Designing a minibinder against an Enterobacter protein tyrosine phosphatase

The binder covers a patch of this Enterobacter protein tyrosine phosphatase where helices, strands and loops meet. Leucines and tryptophans make part of the surface greasy, while the loops expose backbone and several charged side chains.

The target sequence is: MVRSVLVICSGNLCRSPIAERLLRRDCIGLAVDSAGTLEVPAHLADPLAASLCSGSGLTLAGHSPRKLTVEMARQYDLLLAMEPHHISEIVALAPWARGKTLLFGHWSRRRAIPDPWRRGPAFFEHVFGLLEQDAREWALRLNSHE

The starting binder, 68 residues long, is: MPEPIRVSLKAFLHLPAYEDYLADGEDDPEMRARIQSQAASVMRRDGHSDEEFRALIARVEARVRAAQ

A model of the two together, with the target as the first chain:
Amino acid sequence: MVRSVLVICSGNLCRSPIAERLLRRDCIGLAVDSAGTLEVPAHLADPLAASLCSGSGLTLAGHSPRKLTVEMARQYDLLLAMEPHHISEIVALAPWARGKTLLFGHWSRRRAIPDPWRRGPAFFEHVFGLLEQDAREWALRLNSHE
Amino acid sequence: MPEPIRVSLKAFLHLPAYEDYLADGEDDPEMRARIQSQAASVMRRDGHSDEEFRALIARVEARVRAAQ
């Protein structure tokens, strides 16, 4: 039974905070957190990410960007990465985590979720839509195996 | 015969991770054994036989070969 999920992108500012909130909304009884492969100087999620979440009735309030650690990689039943290079970075840190690491877009033919950073609001909306679609696919599977 | 092998989601997720690892073309025997051991451990806990586990692994490996 999968009871905990860690969602991973680069900065923990845009994609993974949104995905975290989407999974918490769509999945019943699932502990969901997020982290980034990079240390970043920011203390909040990206303002555009927060705006898009608010437009969909979600909040990124309380999100604090943090870097993935070995201890975090150990603690979760499932790691969900945005892009293939994130999987490589997770494995470099925690090789034993490979067997519980998948792409967030796994159910969409292992689609990478592109980085919306500095790509403008329309592209960020596109990425938000991909995250919604893939979060729903995960919820279908995770909720059916309660 | 035979009926589909039903596995828990946790065991199920180790098998796609193994498939992705193989599809990436990496060939580290220790990593292969580690991922297989993780899947086997969960499947055994869930009451599956070693034969059922080996059958699922063989299917994964066949899919990777067919895709190459």

The binder's first helix runs from target Val2 and Leu142, past Leu78 and Trp138, to Arg98 and Arg110. Its second helix lies over the target stretch from Pro95 to Gly99. All structures and outcomes here are computed rather than measured, so real binding may differ. Each candidate edits the binder and is compared with the current lead, initially the starting design.

The first candidate, Pro16Asn/Asp20Ser/Arg34Ser, comes out behind in the prediction. In the starting binder, Pro16 grazes target Leu102 and His106, Asp20 forms a salt bridge with target Arg110, and Arg34 rests on target Trp96. The edited binder has no reliable placement, leaving the cause open.

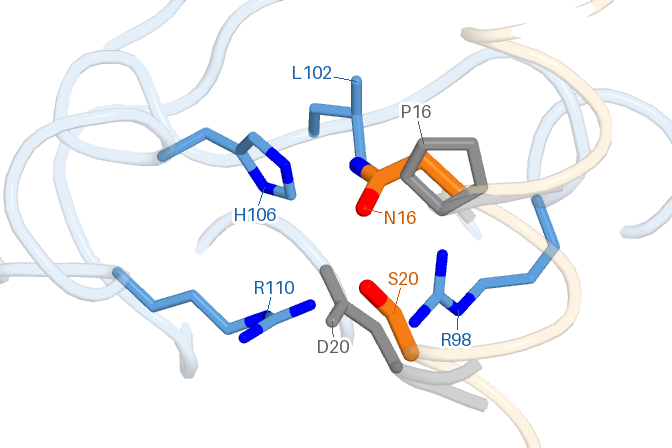
Asp20Ser and Pro16Asn overlaid on the earlier pose near target Leu102, His106 and Arg110, with old side chains gray, new ones orange and target residues blue. Each close-up shows one of several predicted models, with close polar atoms joined by dashes; some don't hold up in repeat predictions, and the text doesn't count them.

Ala17Arg alone is predicted to be harmful. Binder Ala17 sits against target Gly99, and with arginine there the docking becomes uncertain. A long, charged side chain probably cannot fit so close to the target's backbone.

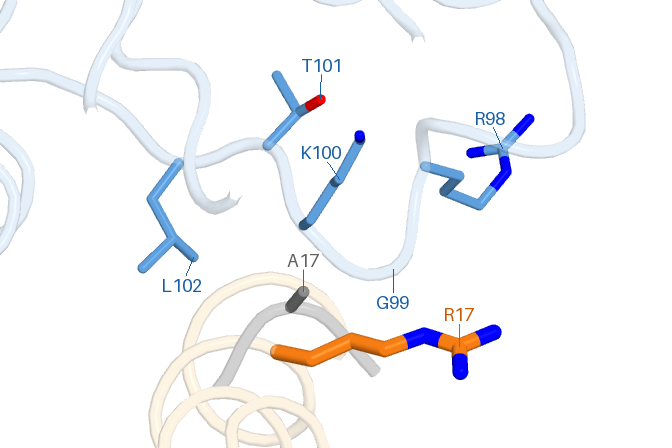
Ala17Arg beside target Arg98, Gly99 and Leu102.

The calculation disfavors Leu9Thr/Phe12Trp/Asp20Trp. The edits shrink the leucine touching target Val2, Leu142 and His145, enlarge the ring on target Trp107, and remove the charge paired with target Arg110. No dependable pose emerges to separate these effects.

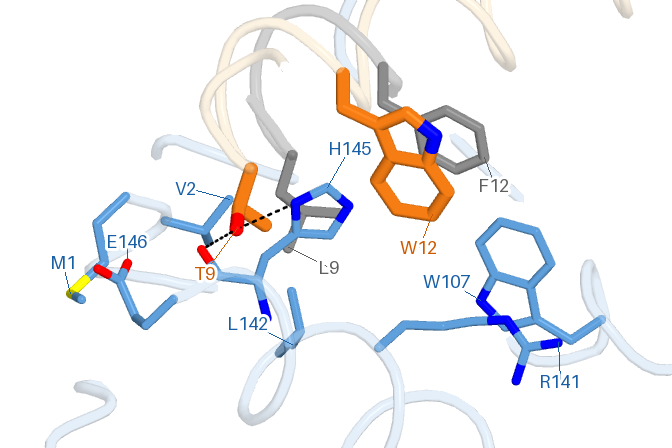
Leu9Thr and Phe12Trp with target Val2, Trp107 and Leu142.

Phe12Tyr is a predicted gain and becomes the current lead. Phenylalanine lies against target Trp107, yet tyrosine holds no steady contact, so its own interactions do not explain the result. Nearby, binder Leu9 trades target Val2 and His145 for Trp138, and binder Lys10 gains a backbone hydrogen bond with target Met1 while losing its salt bridge to target Asp77.

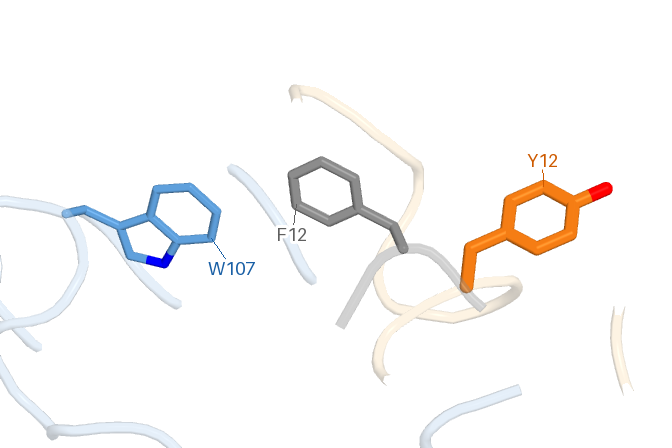
Phe12Tyr next to target Trp107.

Pro4Ile/Leu9Asn/Tyr21Gln/Asp24Trp is computed to be unfavorable. In the lead, Pro4 has no lasting contact, Leu9 nestles among target Trp107, Trp138 and Leu142, Tyr21 leans on target Arg98, and Asp24 pairs with target Arg98 and Arg110. The new pose is unresolved, but losing both greasy packing and charge pairing is a plausible cost.

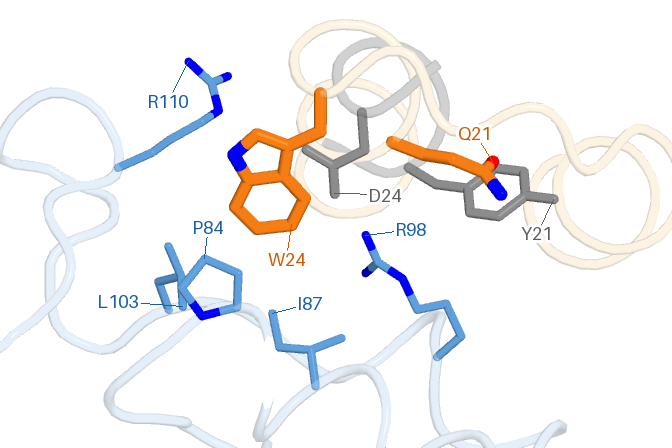
Asp24Trp and Tyr21Gln near target Arg98 and Arg110.

Lys10Phe/Ala23Glu/Arg34Lys/Gln38Ile brings a large predicted loss, with no trustworthy pose. Phenylalanine cannot keep the salt bridge that binder Lys10 now makes with target Glu146, and isoleucine cannot copy Gln38's hydrogen bond to the backbone of target Trp96. Either could matter, as could the other edits.

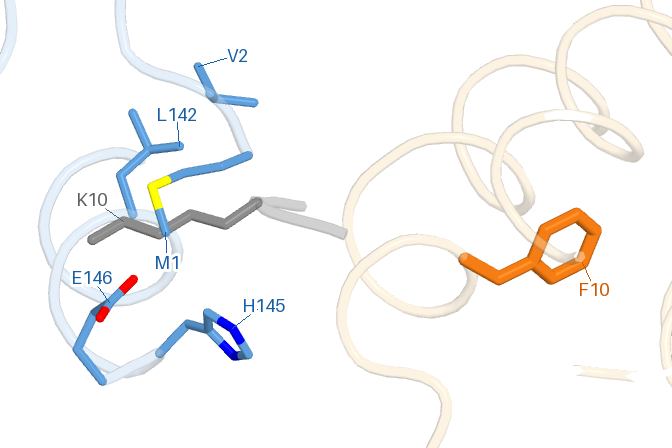
Lys10Phe overlaid on the earlier pose, with target Met1, Leu142 and Glu146.

Met1Ile/His14Asn/Gln38Arg also comes out far behind in the prediction. Binder Met1 has no stable contact, but His14 and Gln38 hydrogen bond to the target backbone at Gly99 and Trp96, respectively. Disturbing these anchors may be why the candidate finds no clear position.

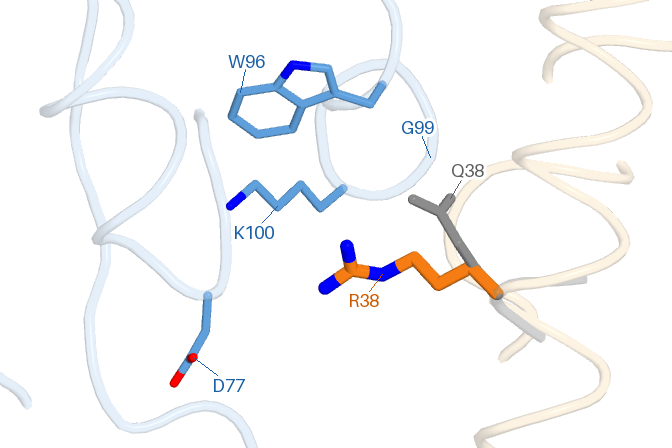
Gln38Arg overlaid on the earlier pose, near target Trp96, Gly99 and Lys100.

Pro2Ala/Pro16Val/Asp20Thr is strongly favored by the calculation and takes over as the current lead. Val16 packs against target Leu102 and His106, where proline only brushed Leu102. Thr20 gives up the salt bridge with target Arg110 but still touches it, and hydrogen bonds to target Arg98. Ala2 makes no steady contact. Removing a proline may also settle the helix, though no edit is tested alone.

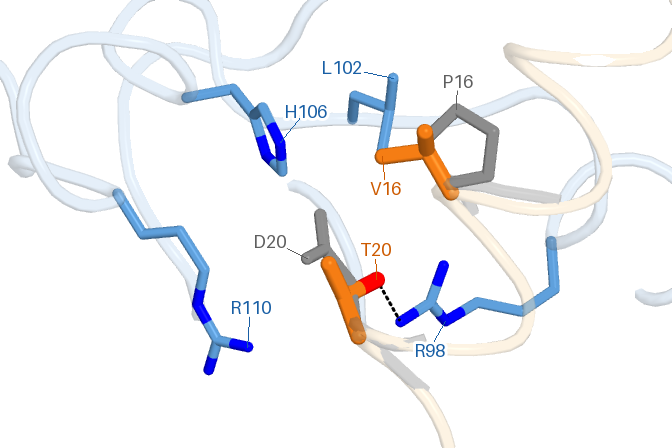
Asp20Thr and Pro16Val among target Arg98, Leu102, His106 and Arg110.

Leu9Gln/Tyr12Glu/Ala23Lys/Arg34Phe is predicted to be very harmful. Gln9 keeps leucine's neighbors and adds hydrogen bonds to the backbone of target Val2, Arg141 and Leu142. However, Glu12 loses the contact with target Trp107 that tyrosine had regained, and binder Thr20 loses its bond to target Arg98. Positions 23 and 34 keep their partners. The new hydrogen bonds may not repay the cost of putting polar groups on a greasy surface.

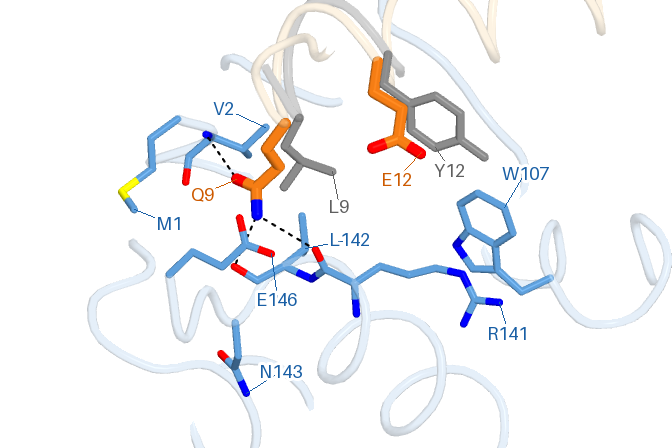
Leu9Gln and Tyr12Glu with target Val2, Trp107, Arg141 and Leu142.

The calculation puts Val7Lys/His14Asp/Asp24Gly far behind, without a convincing pose. Val7 only skims target Glu146, so the likelier costs are replacing His14, which fits against target Gly99 and Lys100, and erasing Asp24's salt bridge with target Arg110. Glycine also tends to loosen helices.

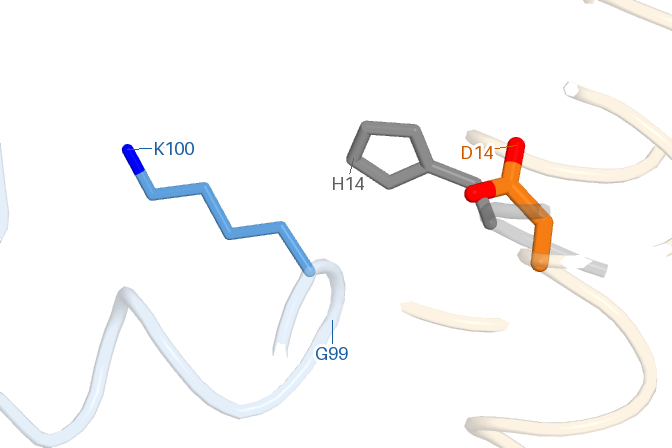
His14Asp beside target Gly99 and Lys100.

Thr20Ile/Asp24Glu/Arg34Lys looks conservative but is computed to be highly unfavorable. Ile20 still touches target Arg110, though it lacks the hydroxyl to bond with target Arg98. The longer Glu24 switches its salt bridge from Arg110 to Arg98, and Lys34 stays on target Trp96. Binder Val16 loses target Leu102 and His106, suggesting that the helix shifts.

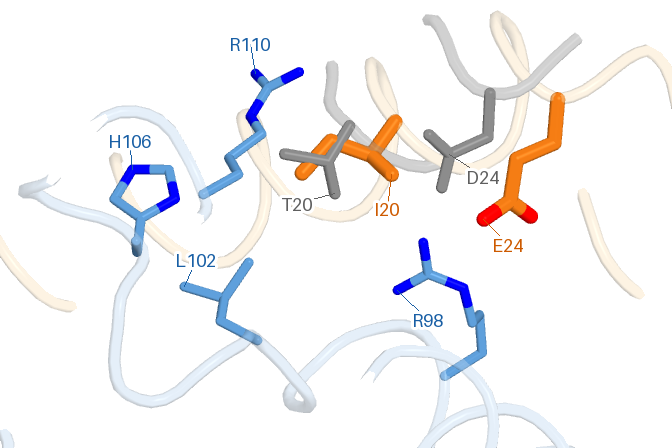
Thr20Ile and Asp24Glu near target Arg98 and Arg110.

Ile5Val/Met31Gln/Gln38Leu/Arg45Gly comes out ahead in the prediction and is the new current lead. Gln31 replaces methionine's packing on target Pro95 and Arg98 with a hydrogen bond to Pro95's backbone. Leu38 makes the opposite trade, dropping a bond to target Trp96 to lie against target Gly99 and Lys100. Positions 5 and 45 have no regular contacts, so the paired trade is the likelier explanation.

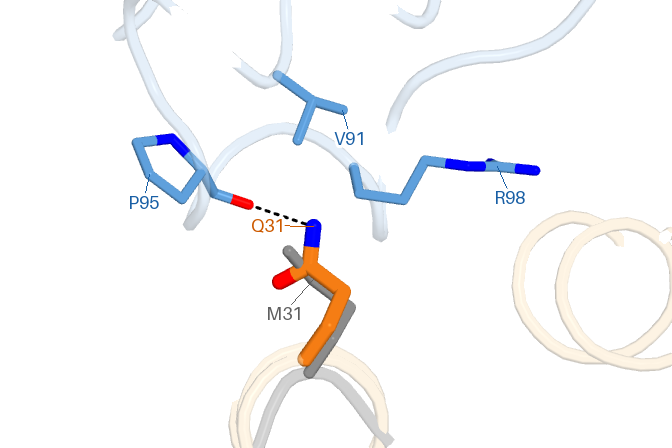
Met31Gln with target Val91, Pro95 and Arg98.

Leu13Phe/Tyr21Met/Gln31Met produces a large predicted loss. Phe13 retains target Leu78, Trp107 and Trp138 and also reaches Val2 and Leu142. Meanwhile, Met21 scarcely meets target Arg98, and Met31 returns to packing in place of the hydrogen bond. Binder His14 stops packing on target Gly99 and binder Ala17 leaves target Leu102, so the bulkier ring may be propping the helix away.

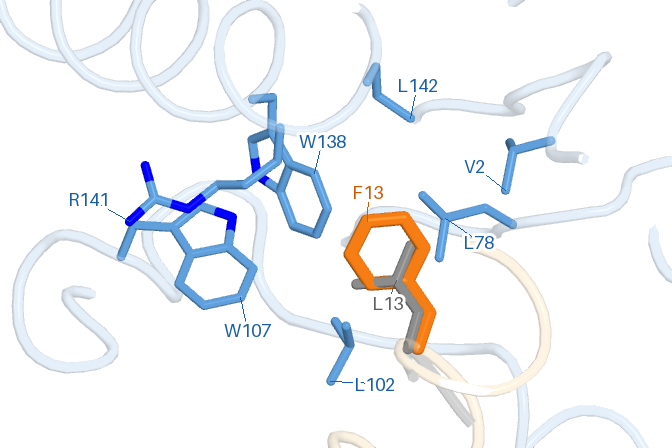
Leu13Phe among target Leu78, Trp107, Trp138 and Leu142.

Ala17Glu on its own is strongly disfavored by the calculation. Alanine tucks against target Gly99 and Leu102, while glutamate leaves the binder's placement uncertain. Since both charges fare poorly here, lack of room seems the likely cause, perhaps with the cost of burying a charge.

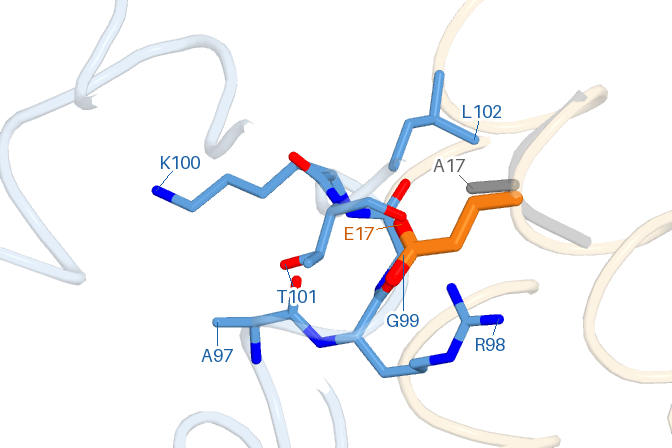
Ala17Glu overlaid on the earlier pose, beside target Gly99 and Leu102.

Tyr12Met/His14Gln/Gln31Asp falls far behind in the prediction and yields no reliable complex. Tyr12 only grazes target Trp107, but His14 and Gln31 hydrogen bond to the target backbone at Gly99 and Pro95. Glutamine may not match histidine's shape, and aspartate cannot normally donate a hydrogen bond to a carbonyl.

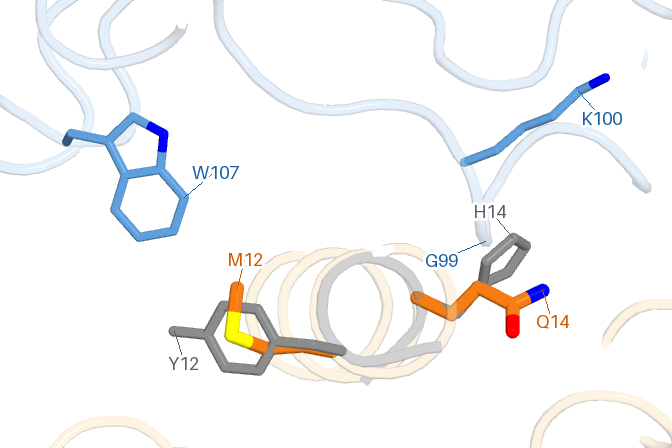
His14Gln and Tyr12Met with target Gly99, Lys100 and Trp107.

Leu9Gln/Thr20Asp/Leu38Ile/Met43Ala is predicted to be very harmful. It alters the leucines on target Val2 and Leu142 and on target Gly99 and Lys100, along with the threonine bonded to target Arg98. Met43 has no steady partner. Without a credible pose, the loss cannot be assigned to one edit.

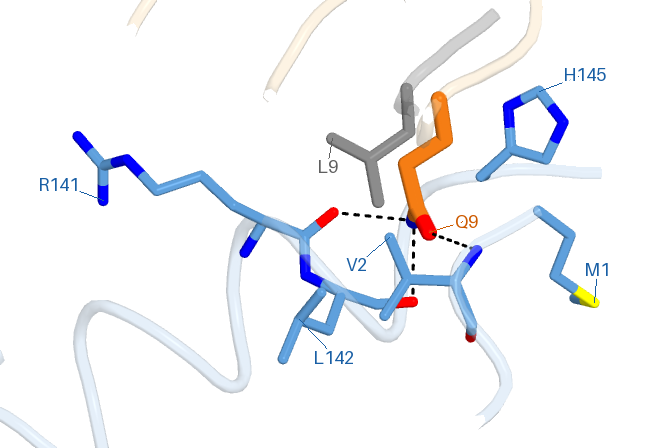
Leu9Gln near target Val2, Arg141 and Leu142.

The best design overall carries Pro2Ala/Ile5Val/Phe12Tyr/Pro16Val/Asp20Thr/Met31Gln/Gln38Leu/Arg45Gly. It comes out far ahead of the start in the prediction, with a confidently modelled interface.

Its sequence is: MAEPVRVSLKAYLHLVAYETYLADGEDDPEQRARIQSLAASVMRGDGHSDEEFRALIARVEARVRAAQ

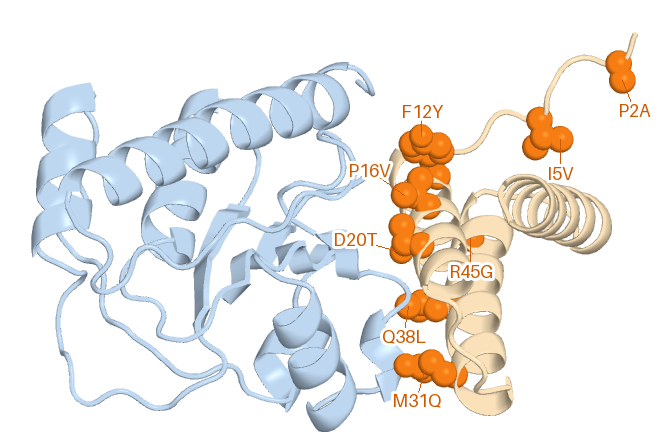
The final complex, with the target pale blue, the binder pale orange and side chains that differ from the start as orange spheres.

Against this target, the predictions favor moderately sized hydrophobic side chains along the binder's first helix: Leu9 on target Val2 and Leu142, Leu13 on target Leu78, Trp107 and Trp138, and Val16 on target Leu102 and His106. Position 17 appears to need something as small as alanine. Tyrosine is preferred to phenylalanine at position 12, for unclear reasons.

Around that core, the favored binder pairs Lys10 with target Asp77 and Asp24 with target Arg110, and sets Thr20 and Tyr21 against target Arg98. His14 and Gln31 hydrogen bond to the target backbone, while Ile35 and Leu38 cover target Gly99.

The predictions argue most directly against long, charged side chains at binder position 17. Polar residues at 9, extra bulk at 13 and replacements for His14 also look worth avoiding, though each is tried only alongside other edits.